# A two-helix minibinder against manganese superoxide dismutase

The binder covers a patch of helices and loops on a bacterial manganese superoxide dismutase, where aromatic rings lie among polar and charged side chains.

Target: MTYQLPELGYAYDALEPYFDKETMEIHHSKHHQAYVNNSNALLEKHPELLEKCPGALLKDLTQVPAEKRTAVRNNLGGHVNHTLFWKGLKTGTTLQGALKDAIIRDFGSVEAFQAEFEQAAATRFGSGWAWLVLEEGKLAVVSTANQDSPIMGKDVAGVSGYPIFTLDVWEHAYYLHYQNRRPDYIKAFWNVVNWDEASRRFEEKQAGCGCTK

Starting binder, 66 residues: MSEVEEEREQITQNYEQEEGFLDDIARYIARRNPPKEAQIKLYNLEQHRKRVEEEHEEQIRRLEEQ

Folding the sequences together gives this model.
């Protein structure tokens, strides 16, 4: 069994004018595919690891031979992060229901949440990700470097939590459309958050399922 | 020191991967734009690549100061 590039589930131009078609196509078909290919090559002689849920492997990288551990962290992290990212994108959805209530409870308002998220995304030095996570019933905003994920935990990624959604702030995610204007890209993100998927993940974690993917 | 060396390896691997992704973007620009527009966009991309390199060097510097 090998990892596969997940189908996007929508056309590459479905997020225009916010996330441009050309970026979506390159980012999914080339960049994410590279993470998949590299992960398969690294683990080809470890079929027992390939059978695990990718999130379970990322939660305990000591299962990976030491000489491959950093490369698996980077490439499998990239695969898992991008899989979550694509599913979290859709135009025309609305924040509502239990997730909205939890955001207001934990951040004070939707506006305060968005400001905190934008700050995390804008101030992430270098390449990385900004996240809305759920941990022990409380929502939080965190960021990670490179292809790290909150599912890796504090010892590896410096942060923890179950991902609700994420924004990729690697320069390749926005450079064609936004160049050096990361703040404009971050503002545009609110038009393409898939609030239905975010609510689904929030409610799924409330029901006890913790495996990403 | 082993932990510091592991972090340096991670930072360097991610920098090299981003350089490769910027190469993909450069090829896209060259193939999909008229020559004059492509020249301008590739110049701007090269300036951006220099900023990515500076960020990498800063990440290494911060690690070495720990």

All structures and binding effects here are predictions, not measurements, and may be mistaken. Each mutant is compared with the reference, the best design so far, and its swaps carry forward only if it becomes the new reference. Swapped residues are the binder's, and the partners they touch are the target's.

## The two helices against the target's loops

Problem: In helix 1, Asn14 hydrogen-bonds to the target's Asn74, Glu18 to Glu171 and His172, Phe21 lies against His31, Tyr35 and His172, and Tyr28 against Glu22, Ile26 and Leu176. What happens with glutamine, methionine, tryptophan and phenylalanine, respectively, in their places?

Solution: The mutant is computed to be strongly unfavorable. It has no reliable docked arrangement, so no single swap can be blamed.

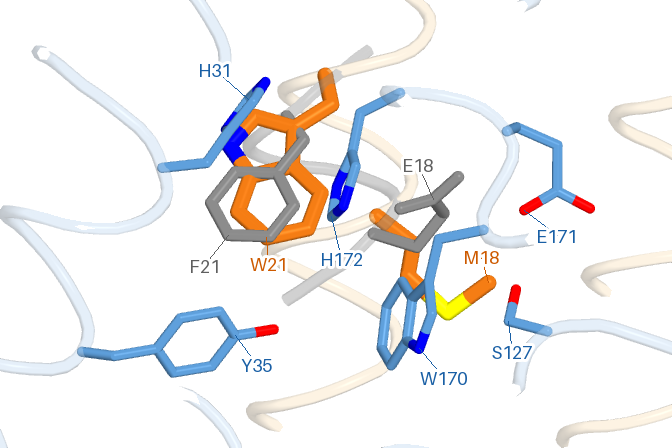
Tryptophan in place of Phe21 and methionine in place of Glu18, near the target's His31, Tyr35, Trp170 and His172, with old side chains gray, new ones orange and target residues blue. In every panel, a dashed line is a polar contact in that particular model; a bond that most other predictions lack is treated as absent in the text.

Problem: In helix 2, Arg51 grazes the target's Asn180, and Glu55 touches Phe125 near the like-charged Glu171. What about tyrosine in place of Arg51 and arginine in place of Glu55?

Solution: The pair is computed to be neutral. Tyr51 brushes the target's Glu171, and Arg55 forms a salt bridge with it. However, Arg55 also approaches the target's positive Arg182, and the binder's His48 loses its hydrogen bond to Glu171, so gains and costs may cancel.

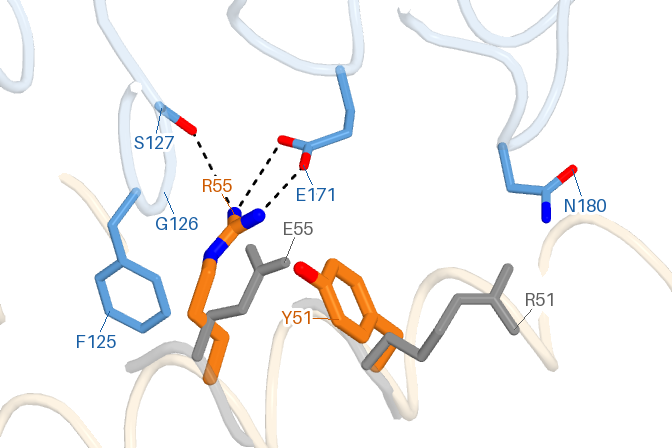
Arginine in place of Glu55 and tyrosine in place of Arg51, by the target's Phe125, Glu171 and Asn180.

## Helix 1, from the target's Asn74 to His172

Problem: Gln10 rests against the target's Arg73 and hydrogen-bonds to Asn74 and Asp148. How does asparagine in its place fare?

Solution: This swap is computed to be strongly favorable and gives a new reference. Asn10 keeps only the bond to Asn74, but the binder's Glu7 gains a salt bridge with Arg73, and its Phe21 a backbone hydrogen bond to His31. The shorter amide probably lets the helix settle better.

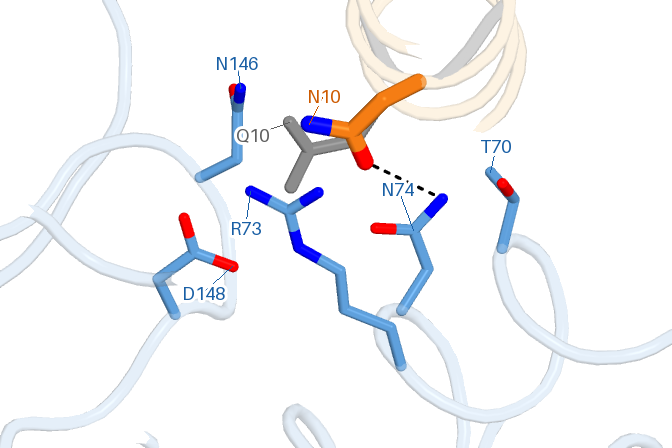
Asparagine in place of Gln10, by the target's Arg73, Asn74 and Asp148.

Problem: Phe21 sits among the target's His31, Tyr35 and His172, and Glu55 touches Phe125. What follows from methionine in place of Phe21 and tyrosine in place of Glu55?

Solution: Together they are computed to be very unfavorable. Met21 touches the same rings but loses the backbone bond, while Tyr55 meets the target's Phe125 and Gly126. A flexible chain may fill the site less well than a flat ring, though the swaps are not separated.

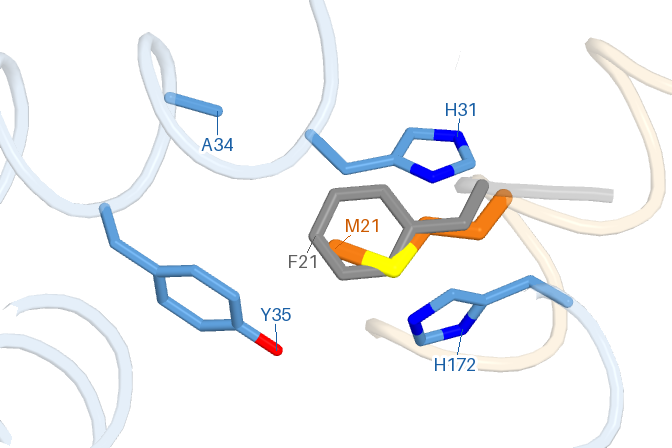
Methionine in place of Phe21, among the target's His31, Tyr35 and His172.

Problem: Asn10 and Gln13 hydrogen-bond to the target's Asn74, Glu18 to His172 and the backbone of Glu171 and His172, and Phe21 lies against His31 and Tyr35. What if threonine, methionine, glutamine and valine, respectively, take their places?

Solution: The computed effect is heavily unfavorable. Thr10 and Met13 make no hydrogen bond to Asn74, Gln18 bonds to Ser127 and Glu171 instead, and Val21 leaves His31 and Tyr35. The binder's Glu7 also loses its salt bridge, suggesting that the whole helix shifts.

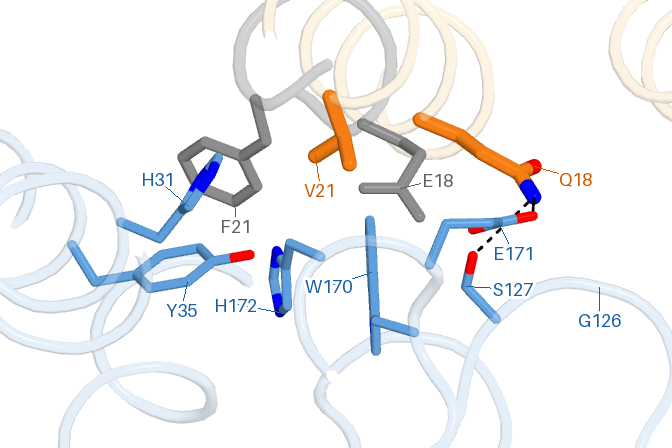
Glutamine in place of Glu18 and valine in place of Phe21, near the target's His31, Tyr35, Glu171 and His172.

Problem: Phe21 touches the target's His31, Tyr35 and His172. What does asparagine in its place do alone?

Solution: It is computed to be strongly unfavorable. Asn21 hydrogen-bonds to both histidines but loses Tyr35. Polar bonds apparently cannot replace a nonpolar ring buried among other rings.

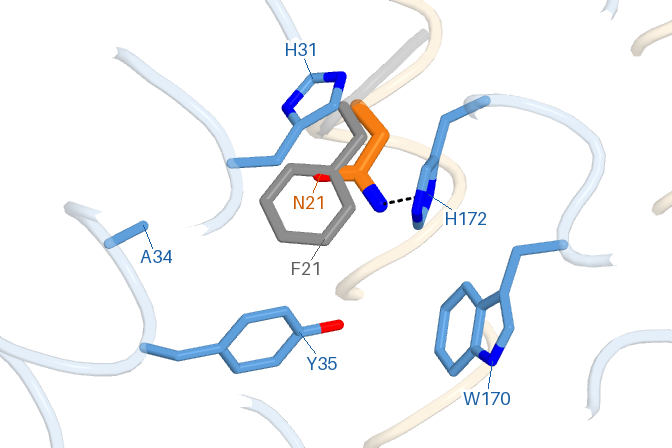
Asparagine in place of Phe21, by the target's His31, Tyr35 and His172.

Problem: Gln13 hydrogen-bonds to the target's Asn74. How does histidine in its place compare?

Solution: The swap is computed to be unfavorable. His13 touches Asn74 without the bond, and the binder's Glu9 and Gln17 lose Thr70 and Tyr35, respectively, although Gln17 gains a bond to Asn75. The stiffer ring may fit less well than a flexible amide.

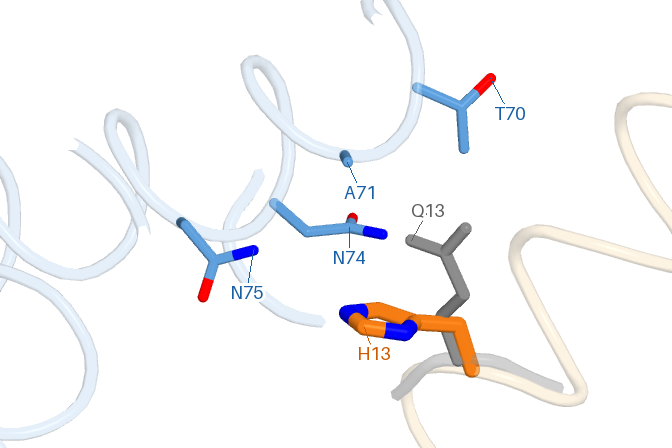
Histidine in place of Gln13, by the target's Thr70, Asn74 and Asn75.

Problem: Gln13 bonds to the target's Asn74, and Phe21 meets His31, Tyr35 and His172. What about phenylalanine in place of Gln13 and arginine in place of Phe21?

Solution: This mutant is computed to be sharply unfavorable. Phe13 touches Asn74 but cannot hydrogen-bond through its side chain. Arg21 keeps the ring contacts and bonds to Tyr35, yet burying its charge is probably costly. Either swap could contribute.

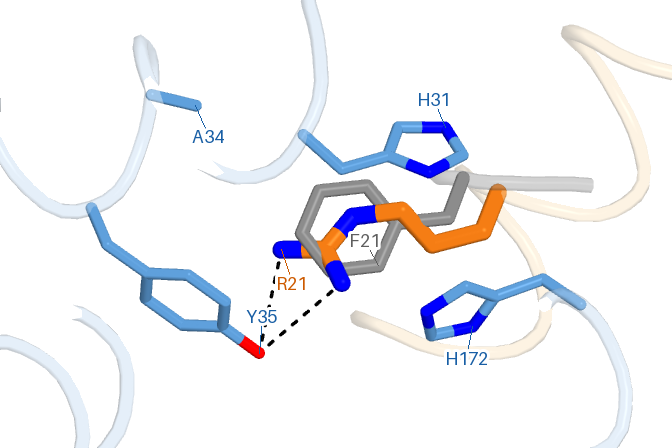
Arginine in place of Phe21, among the target's His31, Tyr35 and His172.

## Helix 2 and the neighboring stretch of helix 1

Problem: His56, in helix 2, has no lasting contact with the target. What does phenylalanine in its place do?

Solution: The swap is computed to be neutral. Phe56 only skims the target's Ser127 and Asn146. The binder's Gln59 gains a hydrogen bond to Asn146 while its His48 loses one to Glu171, perhaps an even trade.

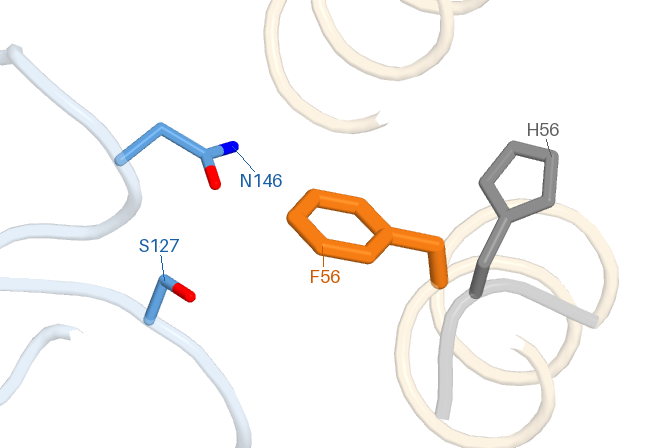
Phenylalanine in place of His56, near the target's Ser127 and Asn146.

Problem: Asp24, in helix 1, hydrogen-bonds to the target's His31, and Gln59, in helix 2, touches Phe125. What comes of leucine in place of Asp24 and alanine in place of Gln59?

Solution: The result is computed to be strongly unfavorable. Leu24 only grazes Lys30, Ala59 hardly reaches Phe125, and the binder's Glu18 loses its bonds to the target's backbone. New salt bridges from the binder's Arg32 and Lys41 do not compensate, possibly because the central contacts matter more.

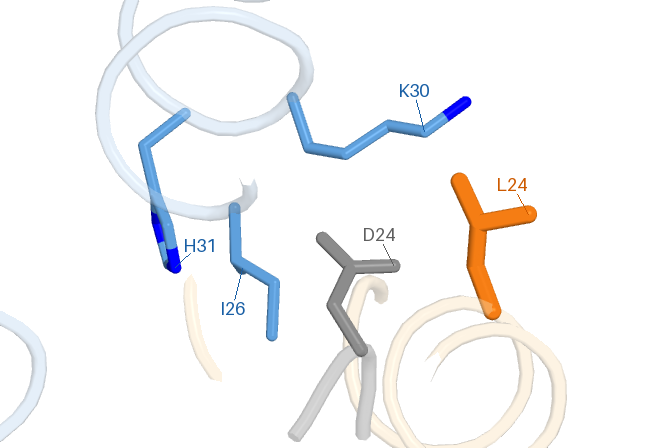
Leucine in place of Asp24, by the target's Lys30 and His31.

Problem: Glu55 touches the target's Phe125, close to the negative Glu171. What is the effect of alanine in its place?

Solution: It is computed to make little difference. Ala55 still touches Phe125, and the like-charge pairing disappears, so that repulsion seems to cost little.

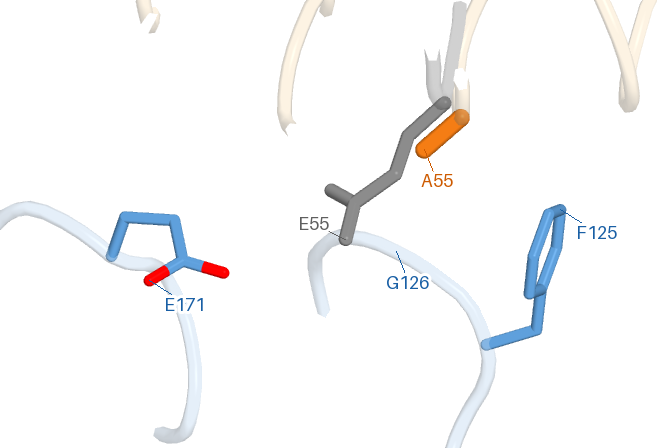
Alanine in place of Glu55, by the target's Phe125 and Glu171.

Problem: Gln17 lies against the target's Tyr35, and Leu45, in helix 2, against Tyr175, with a backbone hydrogen bond. What about leucine in place of Gln17 and glutamate in place of Leu45?

Solution: The pair is computed to be severely unfavorable, with no dependable bound structure. Losing an amide near polar residues or putting a charge against a ring could each be responsible.

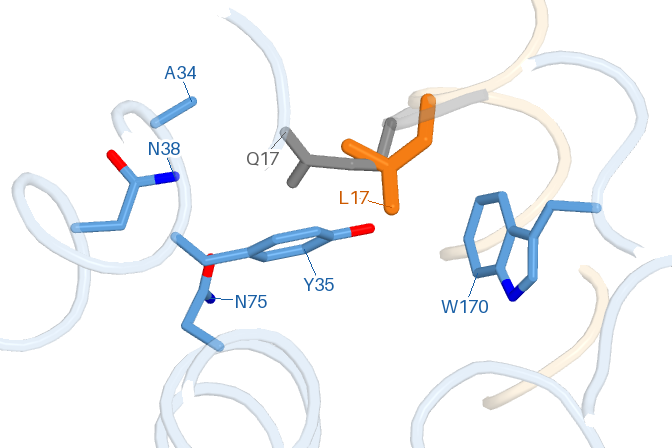
Leucine in place of Gln17, near the target's Tyr35, Asn38 and Asn75.

Problem: Tyr28 covers the target's Glu22, Ile26 and Leu176, while His48 touches Tyr175 and hydrogen-bonds to Glu171. How do valine in place of Tyr28 and threonine in place of His48 fare?

Solution: They are computed to be favorable, and both enter the reference. Val28 keeps Leu176, and Thr48 touches Glu171 and Tyr175 without that bond. The binder's Arg32 gains a salt bridge with the target's Glu22, and its Glu18 a bond to Ser127. Smaller side chains may allow closer seating, but neither swap is tested alone.

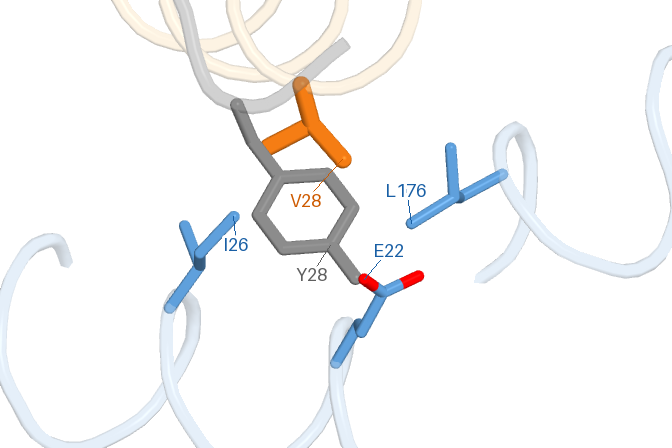
Valine in place of Tyr28, by the target's Glu22, Ile26 and Leu176.

Problem: Thr48 rests against the target's Glu171 and Tyr175. What happens with glutamate in its place?

Solution: The computed effect is neutral. Glu48 keeps both contacts despite nearing a like charge, so this position appears tolerant.

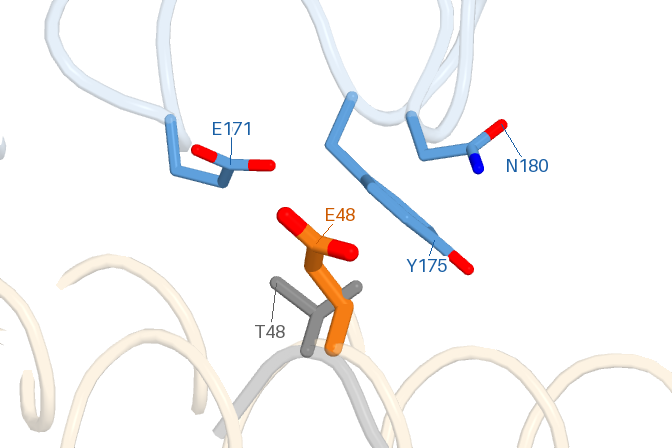
Glutamate in place of Thr48, by the target's Glu171 and Tyr175.

## Along the length of both helices

Problem: Glu9 touches the target's Thr70, and Leu22 touches Glu171 and His172, while Glu53 and His56 have no steady partners. What if leucine, phenylalanine, lysine and phenylalanine, respectively, take their places?

Solution: The mutant is computed to be favorable and becomes the reference. Leu9 keeps Thr70, Phe22 keeps Glu171, Lys53 stays free and Phe56 skims the surface. The binder's Gln17 now bonds to Asn74 and Asn75, while its Gln13 and Asn14 release Asn74. Added nonpolar contact may help, but the credit cannot be assigned, and Phe56 alone is neutral in an earlier reference.

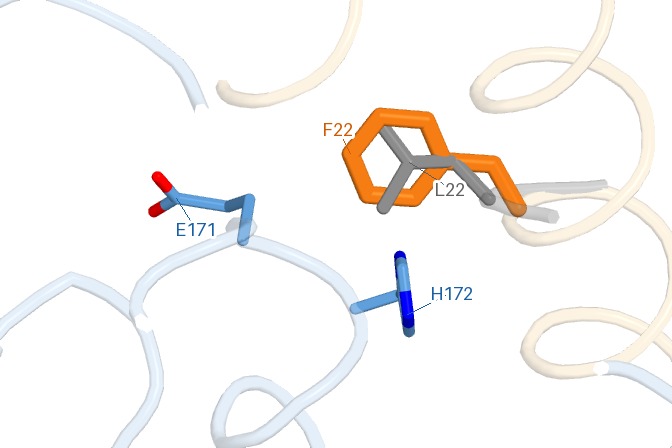
Phenylalanine in place of Leu22, by the target's Glu171 and His172.

Problem: Asn44, in helix 2, just brushes the target's Tyr175. What does lysine in its place do?

Solution: The swap is computed to be neutral. Lys44 is equally peripheral, which probably explains the indifference.

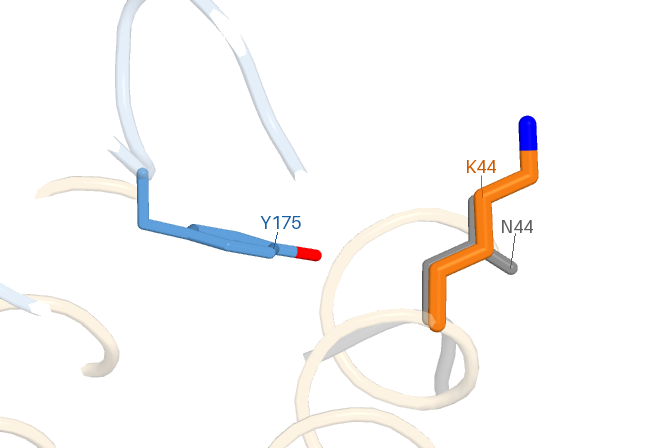
Lysine in place of Asn44, near the target's Tyr175.

Problem: Phe21 meets the target's His31, Tyr35 and His172, Ile29 meets Leu176, and Glu55 and Glu58 meet Phe125. What about tyrosine in place of both Phe21 and Ile29, valine in place of Glu55 and aspartate in place of Glu58?

Solution: The combination is computed to be very unfavorable. Tyr21 bonds to Tyr35, Tyr29 bonds to the backbone of Tyr175, and Val55 and Asp58 keep Phe125. The binder's Thr48 and Arg51 lose bonds to Asn180, but the contacts do not clearly explain so large a drop.

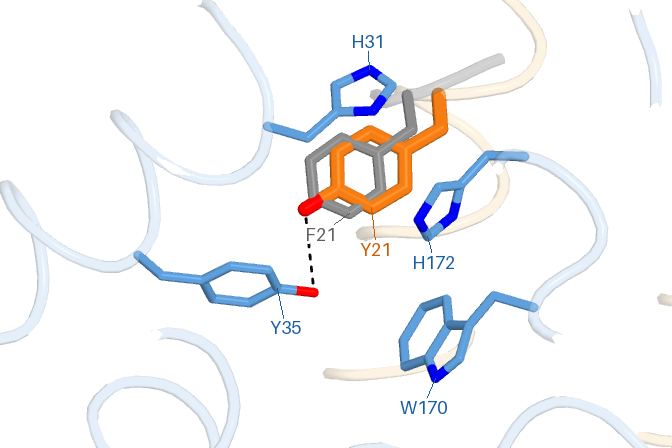
Tyrosine in place of Phe21, among the target's His31, Tyr35, Trp170 and His172.

Problem: Glu7 forms a salt bridge with the target's Arg73, Ile11 grazes Asn146, Gln17 bonds to Asn74 and Asn75, and Glu18 to Glu171 and His172. What happens with tryptophan, tyrosine, serine and methionine, respectively, in their places?

Solution: This mutant is computed to be unfavorable. Tyr11 settles against Asn146, but Trp7, Ser17 and Met18 make only glancing contacts. The binder's Asn10, Gln13 and Asn14 regain bonds to Asn74, apparently too little to offset the lost polar links.

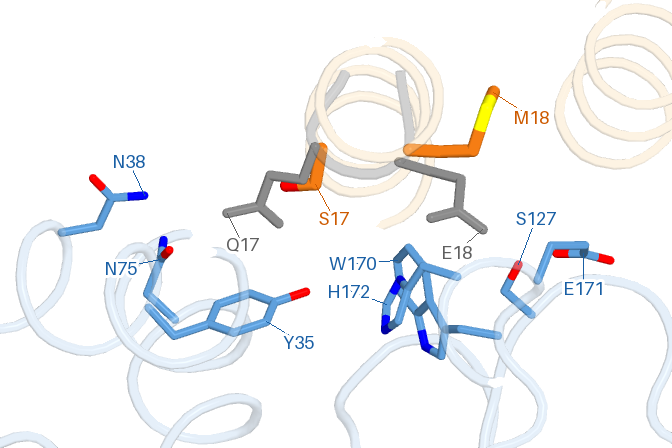
Methionine in place of Glu18 and serine in place of Gln17, near the target's Tyr35, Asn75, Trp170 and His172.

## The whole interface

The best design carries Leu9, Asn10, Phe22, Val28, Thr48, Lys53 and Phe56. It is computed to be far more favorable than the start, with a confidently predicted interface.

Final binder: MSEVEEERLNITQNYEQEEGFFDDIARVIARRNPPKEAQIKLYNLEQTRKRVKEEFEEQIRRLEEQ

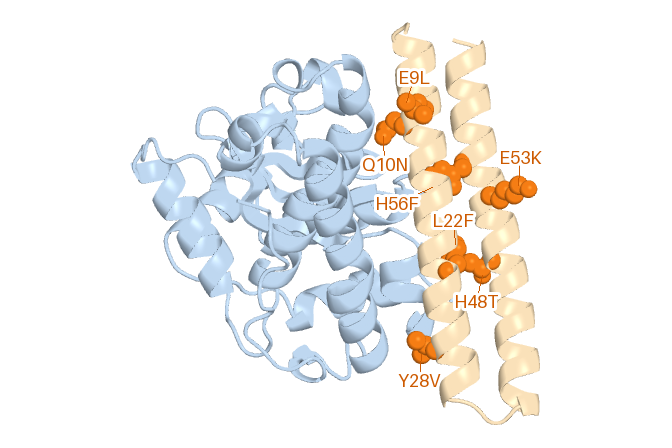
The final complex, with the target pale blue, the binder pale orange and the side chains that differ from the start as orange spheres.

The predictions favor a binder centered on Phe21, whose ring lies among the target's His31, Tyr35 and His172. Every mutant that replaces it does much worse, although only asparagine is tested alone. Beside it, the favored designs keep the acidic Glu18 and Asp24, bonded to the target's His172 and His31.

Toward the target's Thr70 to Asn75, the predictions favor a short amide at binder position 10 and glutamine over histidine at 13, with Gln17 and Glu7 retained as polar partners. Near the target's Tyr175 and Leu176, the best design uses aliphatic side chains at binder positions 25, 28, 29 and 45. Binder positions 44, 48, 55 and 56 tolerate the single swaps tried.

The predictions argue against trading the central ring or its acidic neighbors for extra contacts, since new hydrogen bonds and salt bridges often appear in mutants computed to be worse.